# Side-chain replacements in a minibinder against a Micrococcaceae helix-turn-helix protein

The target is a helix-turn-helix domain-containing protein from Micrococcaceae.

Target sequence: MTSDIAEKRVRAGLSQKRLAELSHVSQPNLSAYESGKRIPRPETLDRIMKVLRRRPSEVLAEHRRETLEIAHRYKAHNVRVFGSLARGEDTPGSDVDLLVDLEQGATLFDLSGFRLDMIDLLGVEVDIVPSGSESPIMERILSEAVPL

Starting binder sequence: SARRLLLRAQRIMTDILLHLRDKYGITVEEVLELFRAYRRFHPADFRRFMELDAALARGDESGREELFAGLDEMVYDLAQEEGGPPFARRALRQ

The predicted pose of the binder on its target:
Amino acid sequence: MTSDIAEKRVRAGLSQKRLAELSHVSQPNLSAYESGKRIPRPETLDRIMKVLRRRPSEVLAEHRRETLEIAHRYKAHNVRVFGSLARGEDTPGSDVDLLVDLEQGATLFDLSGFRLDMIDLLGVEVDIVPSGSESPIMERILSEAVPL
Amino acid sequence: SARRLLLRAQRIMTDILLHLRDKYGITVEEVLELFRAYRRFHPADFRRFMELDAALARGDESGREELFAGLDEMVYDLAQEEGGPPFARRALRQ
């Protein structure tokens, strides 16, 4: 059971630090649980496993307002979801794919800062794709994208 | 493809931001000022950094270790500059 924590955490794309934060467990205790040096109480294990079973679509819905605030900070708007989340096919560990419109003057720095803050917020991998390219790939993304 | 190049560049910059935050407490907002200062005071070193970043974005991983060592040098060098950003000195105390 406790050996599953590390495997599930890696599969979900979470660092020990991030899982510790999200589950309200100290990082040293989490490390000890993963290595088998300590056995978590059932309540502690439940908190950890609840985080590891979360669907990214559920987490994103809980943080809609915060997502829009972060987007605005980084010169982005019209936030839309595409990929597995848009299709309702997300599972624990799925990446979050966001399509955004960028304001004039936005750069790679803005996209990367947005991505980092979203990974911190959601606890999962996030890809930020700016609109505006005319390609078959962008056409497919636009056809499946749904508003946040 | 263009999407793959964008995602790779974005991920490399995210790693840079994470390194500076975790090791030095330098916030995302401060990084732009850090880069501007390094370009001003140490332009040849900044040019090398930008070359390594661009190579990583193209998929050439051979310079990754040098790029991240360059970030550490950037903080150290700017902490020594009289007109450098004050958070560089703060960063070394952490």

Every structure and outcome described here is predicted by computation rather than measured.

## 1. R3L, R11Q and R21K

The design combining R3L, R11Q and R21K is inferior by the score to the starting binder, which remains the baseline. In the baseline's first helix, Arg3 lies against target Ile137, while Arg11 and Arg21 form salt bridges with target Asp127 and Asp120, respectively. The variant cannot be placed reliably on the target, and no single replacement can be blamed.

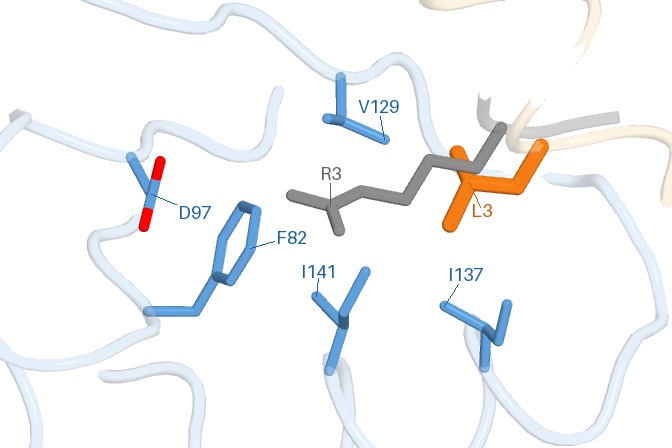
R3L near target Val129, Ile137 and Ile141, with the old side chain in gray, the new one in orange and target residues in blue. These views use one predicted model apiece and draw its polar contacts as dashes; the discussion ignores those that don't recur across predictions.

## 2. R21N

The predicted effect of R21N is strongly negative. No dependable binding arrangement emerges. Asparagine is neutral and much shorter than arginine, so loss of the salt bridge to target Asp120 is a likely cause.

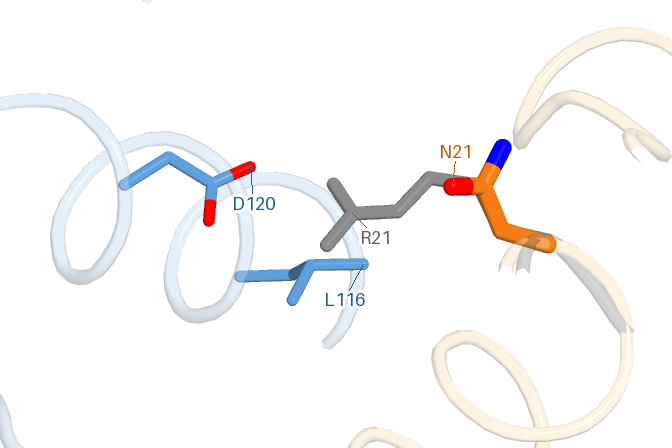
R21N, overlaid on the baseline's pose, beside target Leu116 and Asp120.

## 3. R3L

R3L alone is predicted to be highly advantageous, and this design becomes the baseline. Where Arg3 touches target Ile137, Leu3 meets target Val129, and this nonpolar patch probably suits leucine better than a charged side chain. Along the same helix, binder Met13 gains contact with target Phe109, and binder Leu18 and Arg21 with target Leu116, although binder Val28 leaves target Tyr74. The setback in design 1 therefore seems to come from R11Q, R21K or both.

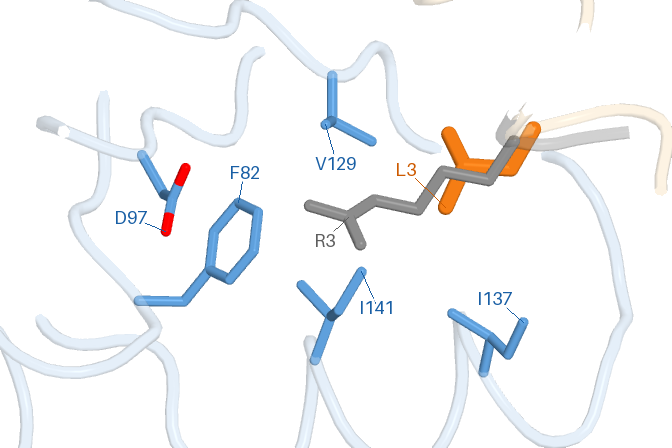
R3L among target Phe82, Val129, Ile137 and Ile141.

## 4. T14A

With T14A, the design is far inferior by the score. Binder Thr14 hydrogen-bonds to target Arg115 and rests against target Leu116, whereas Ala14 only grazes them. Binder Ala9 and Arg21 also lose their respective contacts with target Leu108 and Leu116. The missing hydroxyl plausibly removes an anchor from the middle of the helix.

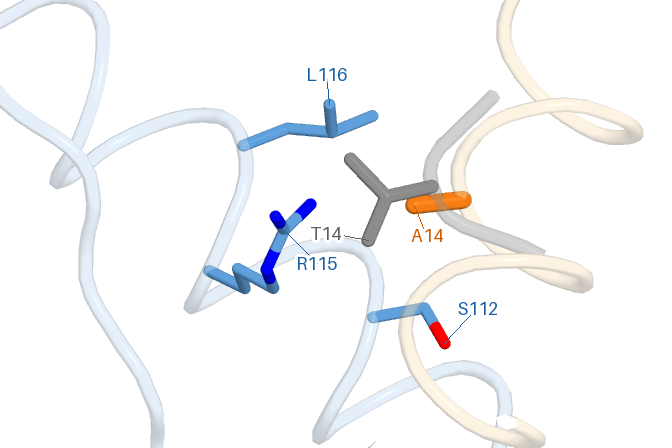
T14A beside target Ser112, Arg115 and Leu116.

## 5. Q10N, R11N and M13L

Together, Q10N, R11N and M13L are predicted to be severely damaging. In the baseline, Gln10 hydrogen-bonds to the backbone of target Ile128, Arg11 pairs with target Asp127, and Met13 covers target Leu108, Phe109 and Ser112. All three new side chains have less reach, but without a trustworthy model of the complex, the cause stays unresolved.

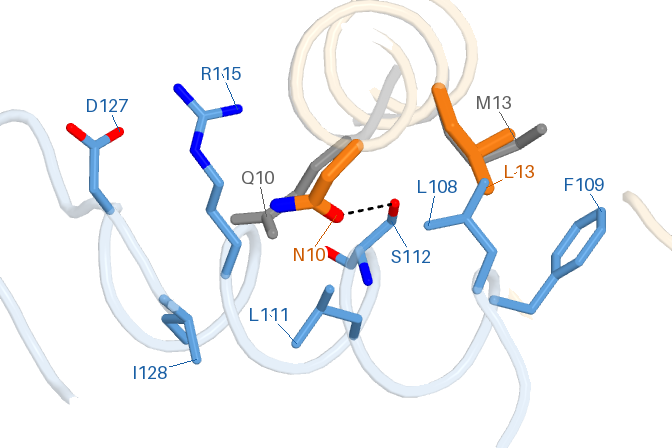
Q10N and M13L with target Leu108, Phe109, Ser112, Arg115 and Ile128.

## 6. L17R

L17R has a large negative predicted effect. Binder Leu17 sits against target Ser112, and the variant finds no convincing placement. A long, charged side chain may be hard to accommodate so close to the target helix.

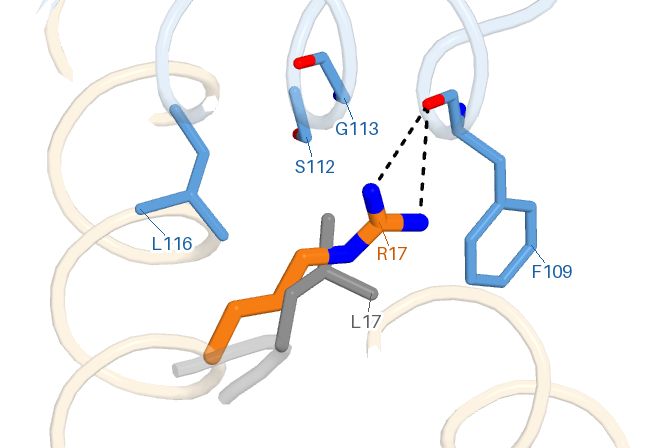
L17R near target Phe109, Ser112, Gly113 and Leu116.

## 7. L32K

The L32K design is superior by the score and is carried forward. On the binder's second helix, Lys32 keeps leucine's contact with target Phe109 and adds a salt bridge to target Asp110. Binder Leu3 also picks up target Ser135. Lysine offers both a hydrocarbon stem for the ring and a charge for the acid, which apparently outweighs the nearby positive charge of target Lys75.

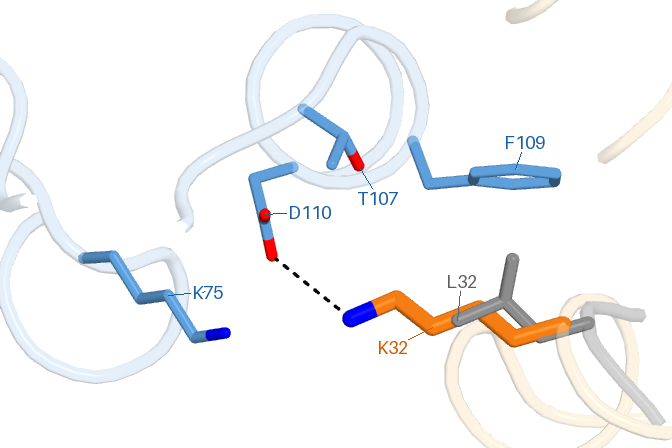
L32K with target Lys75, Phe109 and Asp110.

## 8. A9K, Q10I and R11E

The combination of A9K, Q10I and R11E is predicted to be tolerated, with about no change, and the baseline stays. Binder Lys9 touches target Leu108, as alanine does. Binder Ile10 gives up the hydrogen bond to target Ile128 but adds contact with Leu108, while binder Glu11 loses the salt bridge to target Asp127 and only brushes target Arg115.

Binder Leu7 also leaves Asp127, and the bridge from binder Lys32 to target Asp110 opens. New nonpolar contact may offset these losses, though the individual effects cannot be separated.

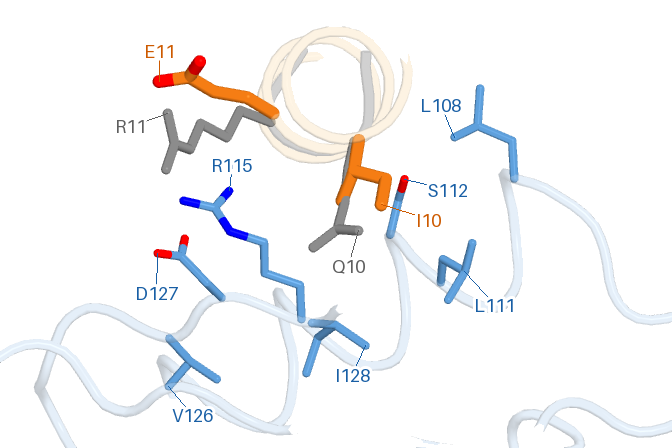
Q10I and R11E near target Leu108, Arg115, Asp127 and Ile128.

## 9. R21Y

R21Y leaves the design markedly inferior by the score. Binder Arg21 lies along target Leu116 and pairs with target Asp120, but Tyr21 makes no lasting contact. Binder Leu3 loses target Ser135 as well. Taken with R21N, this suggests that the site needs a long, positively charged side chain.

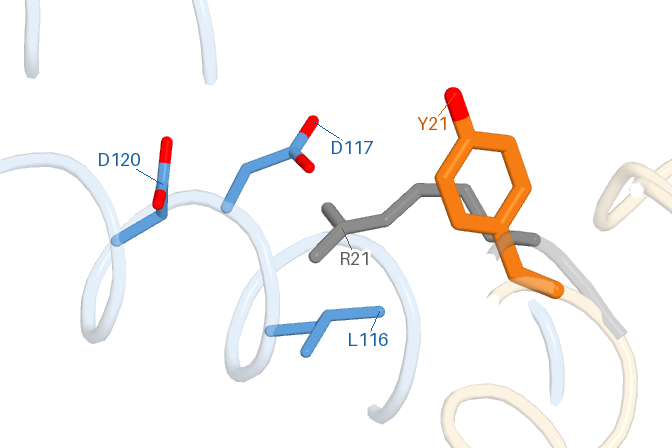
R21Y beside target Leu116, Asp117 and Asp120.

## 10. T14S

For T14S the predicted effect is neutral, and threonine is retained. Binder Ser14 loses contact with target Leu116, but keeps the hydrogen bond to target Arg115 and adds one to the backbone of target Ser112. The contrast with alanine implies that the hydroxyl matters more than threonine's methyl group.

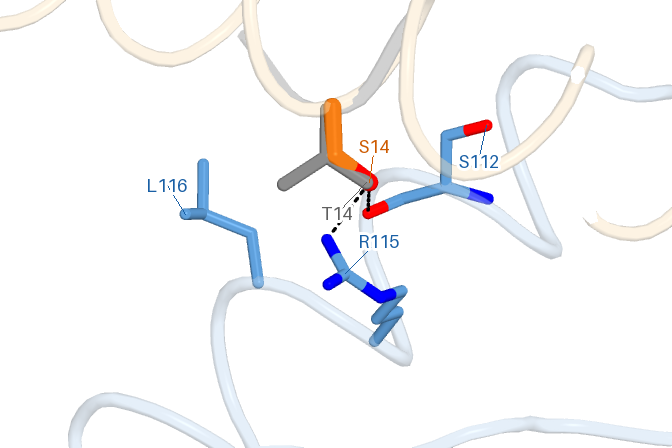
T14S with target Ser112, Arg115 and Leu116.

## 11. T14E

T14E is predicted to be very damaging. Binder Glu14 forms a salt bridge with target Arg115 and still touches target Leu116, which binder Leu17 now reaches too. However, binder Leu3 separates from target Val129 and Ser135, and binder Leu7 from target Asp127. The longer side chain may displace the start of the helix, at a cost that the new charge pair cannot repay.

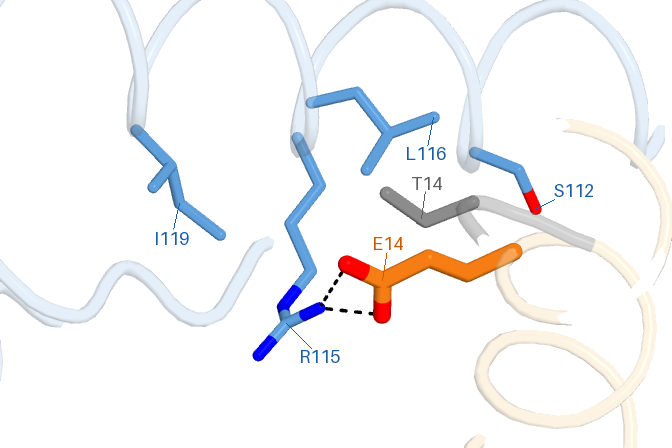
T14E among target Ser112, Arg115, Leu116 and Ile119.

## 12. L18K, V31A and D53F

The joint predicted effect of L18K, V31A and D53F is positive, and all three enter the baseline. Binder Lys18 makes fuller contact with target Leu116 than leucine does, and binder Ala31 still touches target Phe109. On the binder's third helix, Phe53 reaches target Leu108, whereas Asp53 has no stable partner. Binder Gln10 loses contact with target Leu111. Better coverage of Leu108 and Leu116 could explain the gain, but no replacement is tested alone.

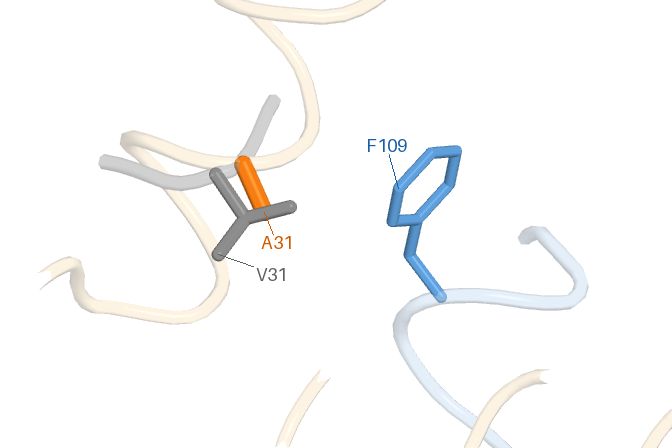
V31A next to target Phe109.

## 13. E29H

By the score, the E29H design is level with the baseline, and it is not adopted. Binder Glu29 lies near the like-charged target Asp110, while His29 has no consistent contact. Relieving this repulsion brings no evident benefit, so it is probably weak.

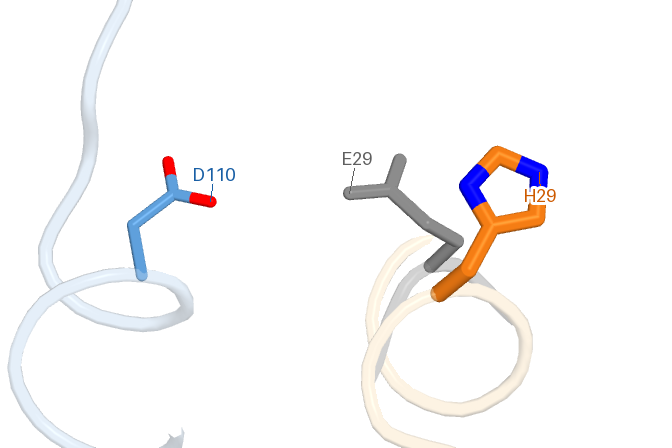
E29H and target Asp110.

## 14. Q10Y

A strongly negative effect is predicted for Q10Y. Binder Tyr10 preserves the hydrogen bonds with target Ser112 and Ile128 and gains contact with target Leu108 and Leu111. Yet, as with T14E, binder Leu3 loses target Val129 and Ser135, and binder Leu7 loses target Asp127. The bulky ring may lever the start of the helix away.

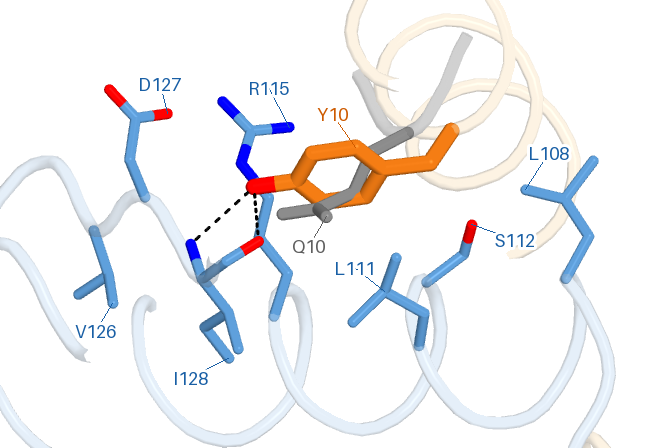
Q10Y among target Leu108, Leu111, Ser112, Arg115 and Ile128.

## 15. Q10M, M13Y and V28F

The design carrying Q10M, M13Y and V28F is inferior by the score. In the binder, Met10 lacks the hydrogen bond to target Ile128, Tyr13 loses target Leu108, and Phe28 adds target Gly113 to valine's contacts. Binder Leu3 and Leu7 also part from target Ser135 and Asp127, respectively. Added bulk may disturb the seating of the helices, but the responsible replacement is unknown.

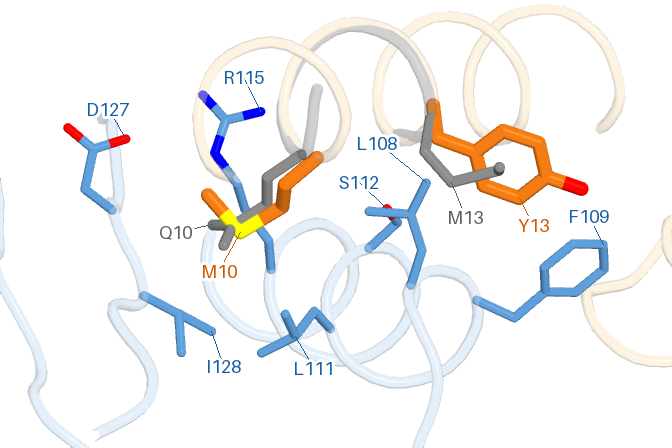
Q10M and M13Y near target Leu108, Phe109, Ser112 and Ile128.

## 16. L6M

L6M is predicted to be tolerated without gain, so leucine stays. Either side chain rests on target Pro130, although binder Leu3 loses target Ser135 in the variant. Nonpolar residues of similar size appear interchangeable here.

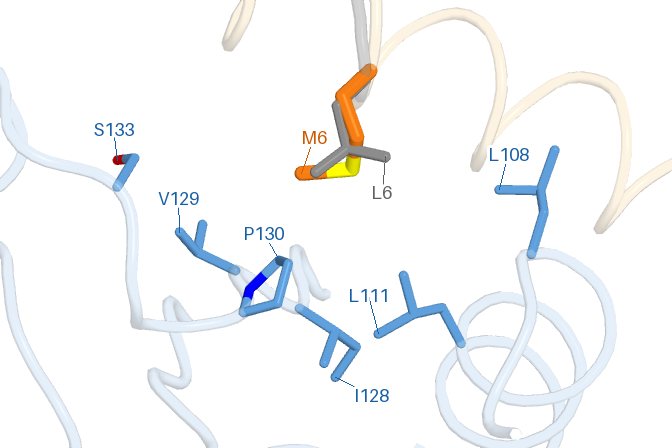
L6M beside target Val129, Pro130 and Ser133.

## 17. R11Y

R11Y has essentially no predicted effect, and the baseline is unchanged. Binder Tyr11 stays against target Arg115 and exchanges the salt bridge to target Asp127 for a hydrogen bond. Relief of the repulsion between the two arginines may balance the lost charge pair.

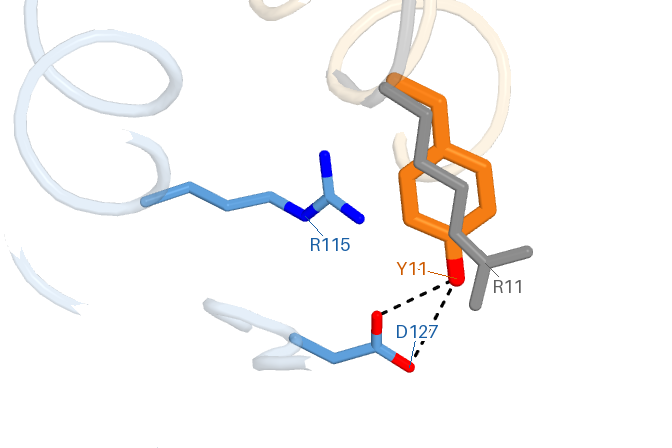
R11Y with target Arg115 and Asp127.

## Best design and target preferences

Design 12 is the best overall and is far superior to the start by the score. It carries R3L, L18K, V31A, L32K and D53F, and its complex is predicted with confidence.

Final binder sequence: SALRLLLRAQRIMTDILKHLRDKYGITVEEAKELFRAYRRFHPADFRRFMELFAALARGDESGREELFAGLDEMVYDLAQEEGGPPFARRALRQ

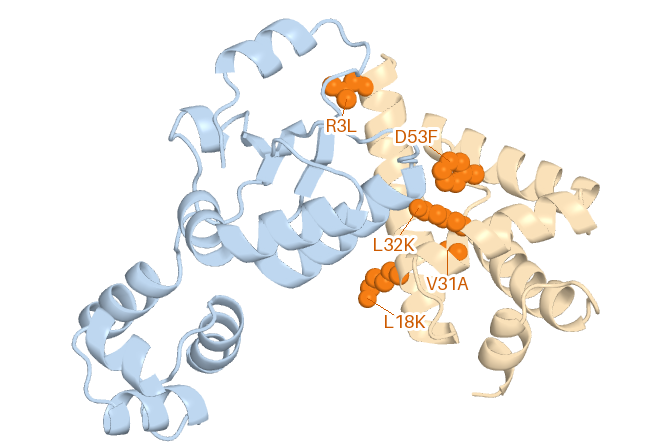
The final complex, with the target in pale blue, the binder in pale orange and side chains that differ from the start as orange spheres.

The predictions favor a first helix held at both ends: nonpolar Leu3 against target Val129 and Ile137, and long, positive Arg21 opposite target Asp120. Between them, binder position 14 prefers a small hydroxyl side chain for target Arg115, and position 6 takes leucine or methionine against target Pro130. Binder Gln10 bonds to the target backbone, while binder Met13 and Leu17 cover target Phe109 and Ser112. Position 11 accepts tyrosine as well as arginine.

On the binder's other helices, the predictions favor Lys32, which serves both Phe109 and Asp110 of the target. Binder Phe53 against target Leu108 is supported only in combination with Lys18 and Ala31.

The models argue against arginine at binder position 17, asparagine or tyrosine at 21, alanine or glutamate at 14, and tyrosine at 10. In the middle of the first helix, a larger side chain can add local contacts and still lower predicted binding, apparently by loosening the start of the helix.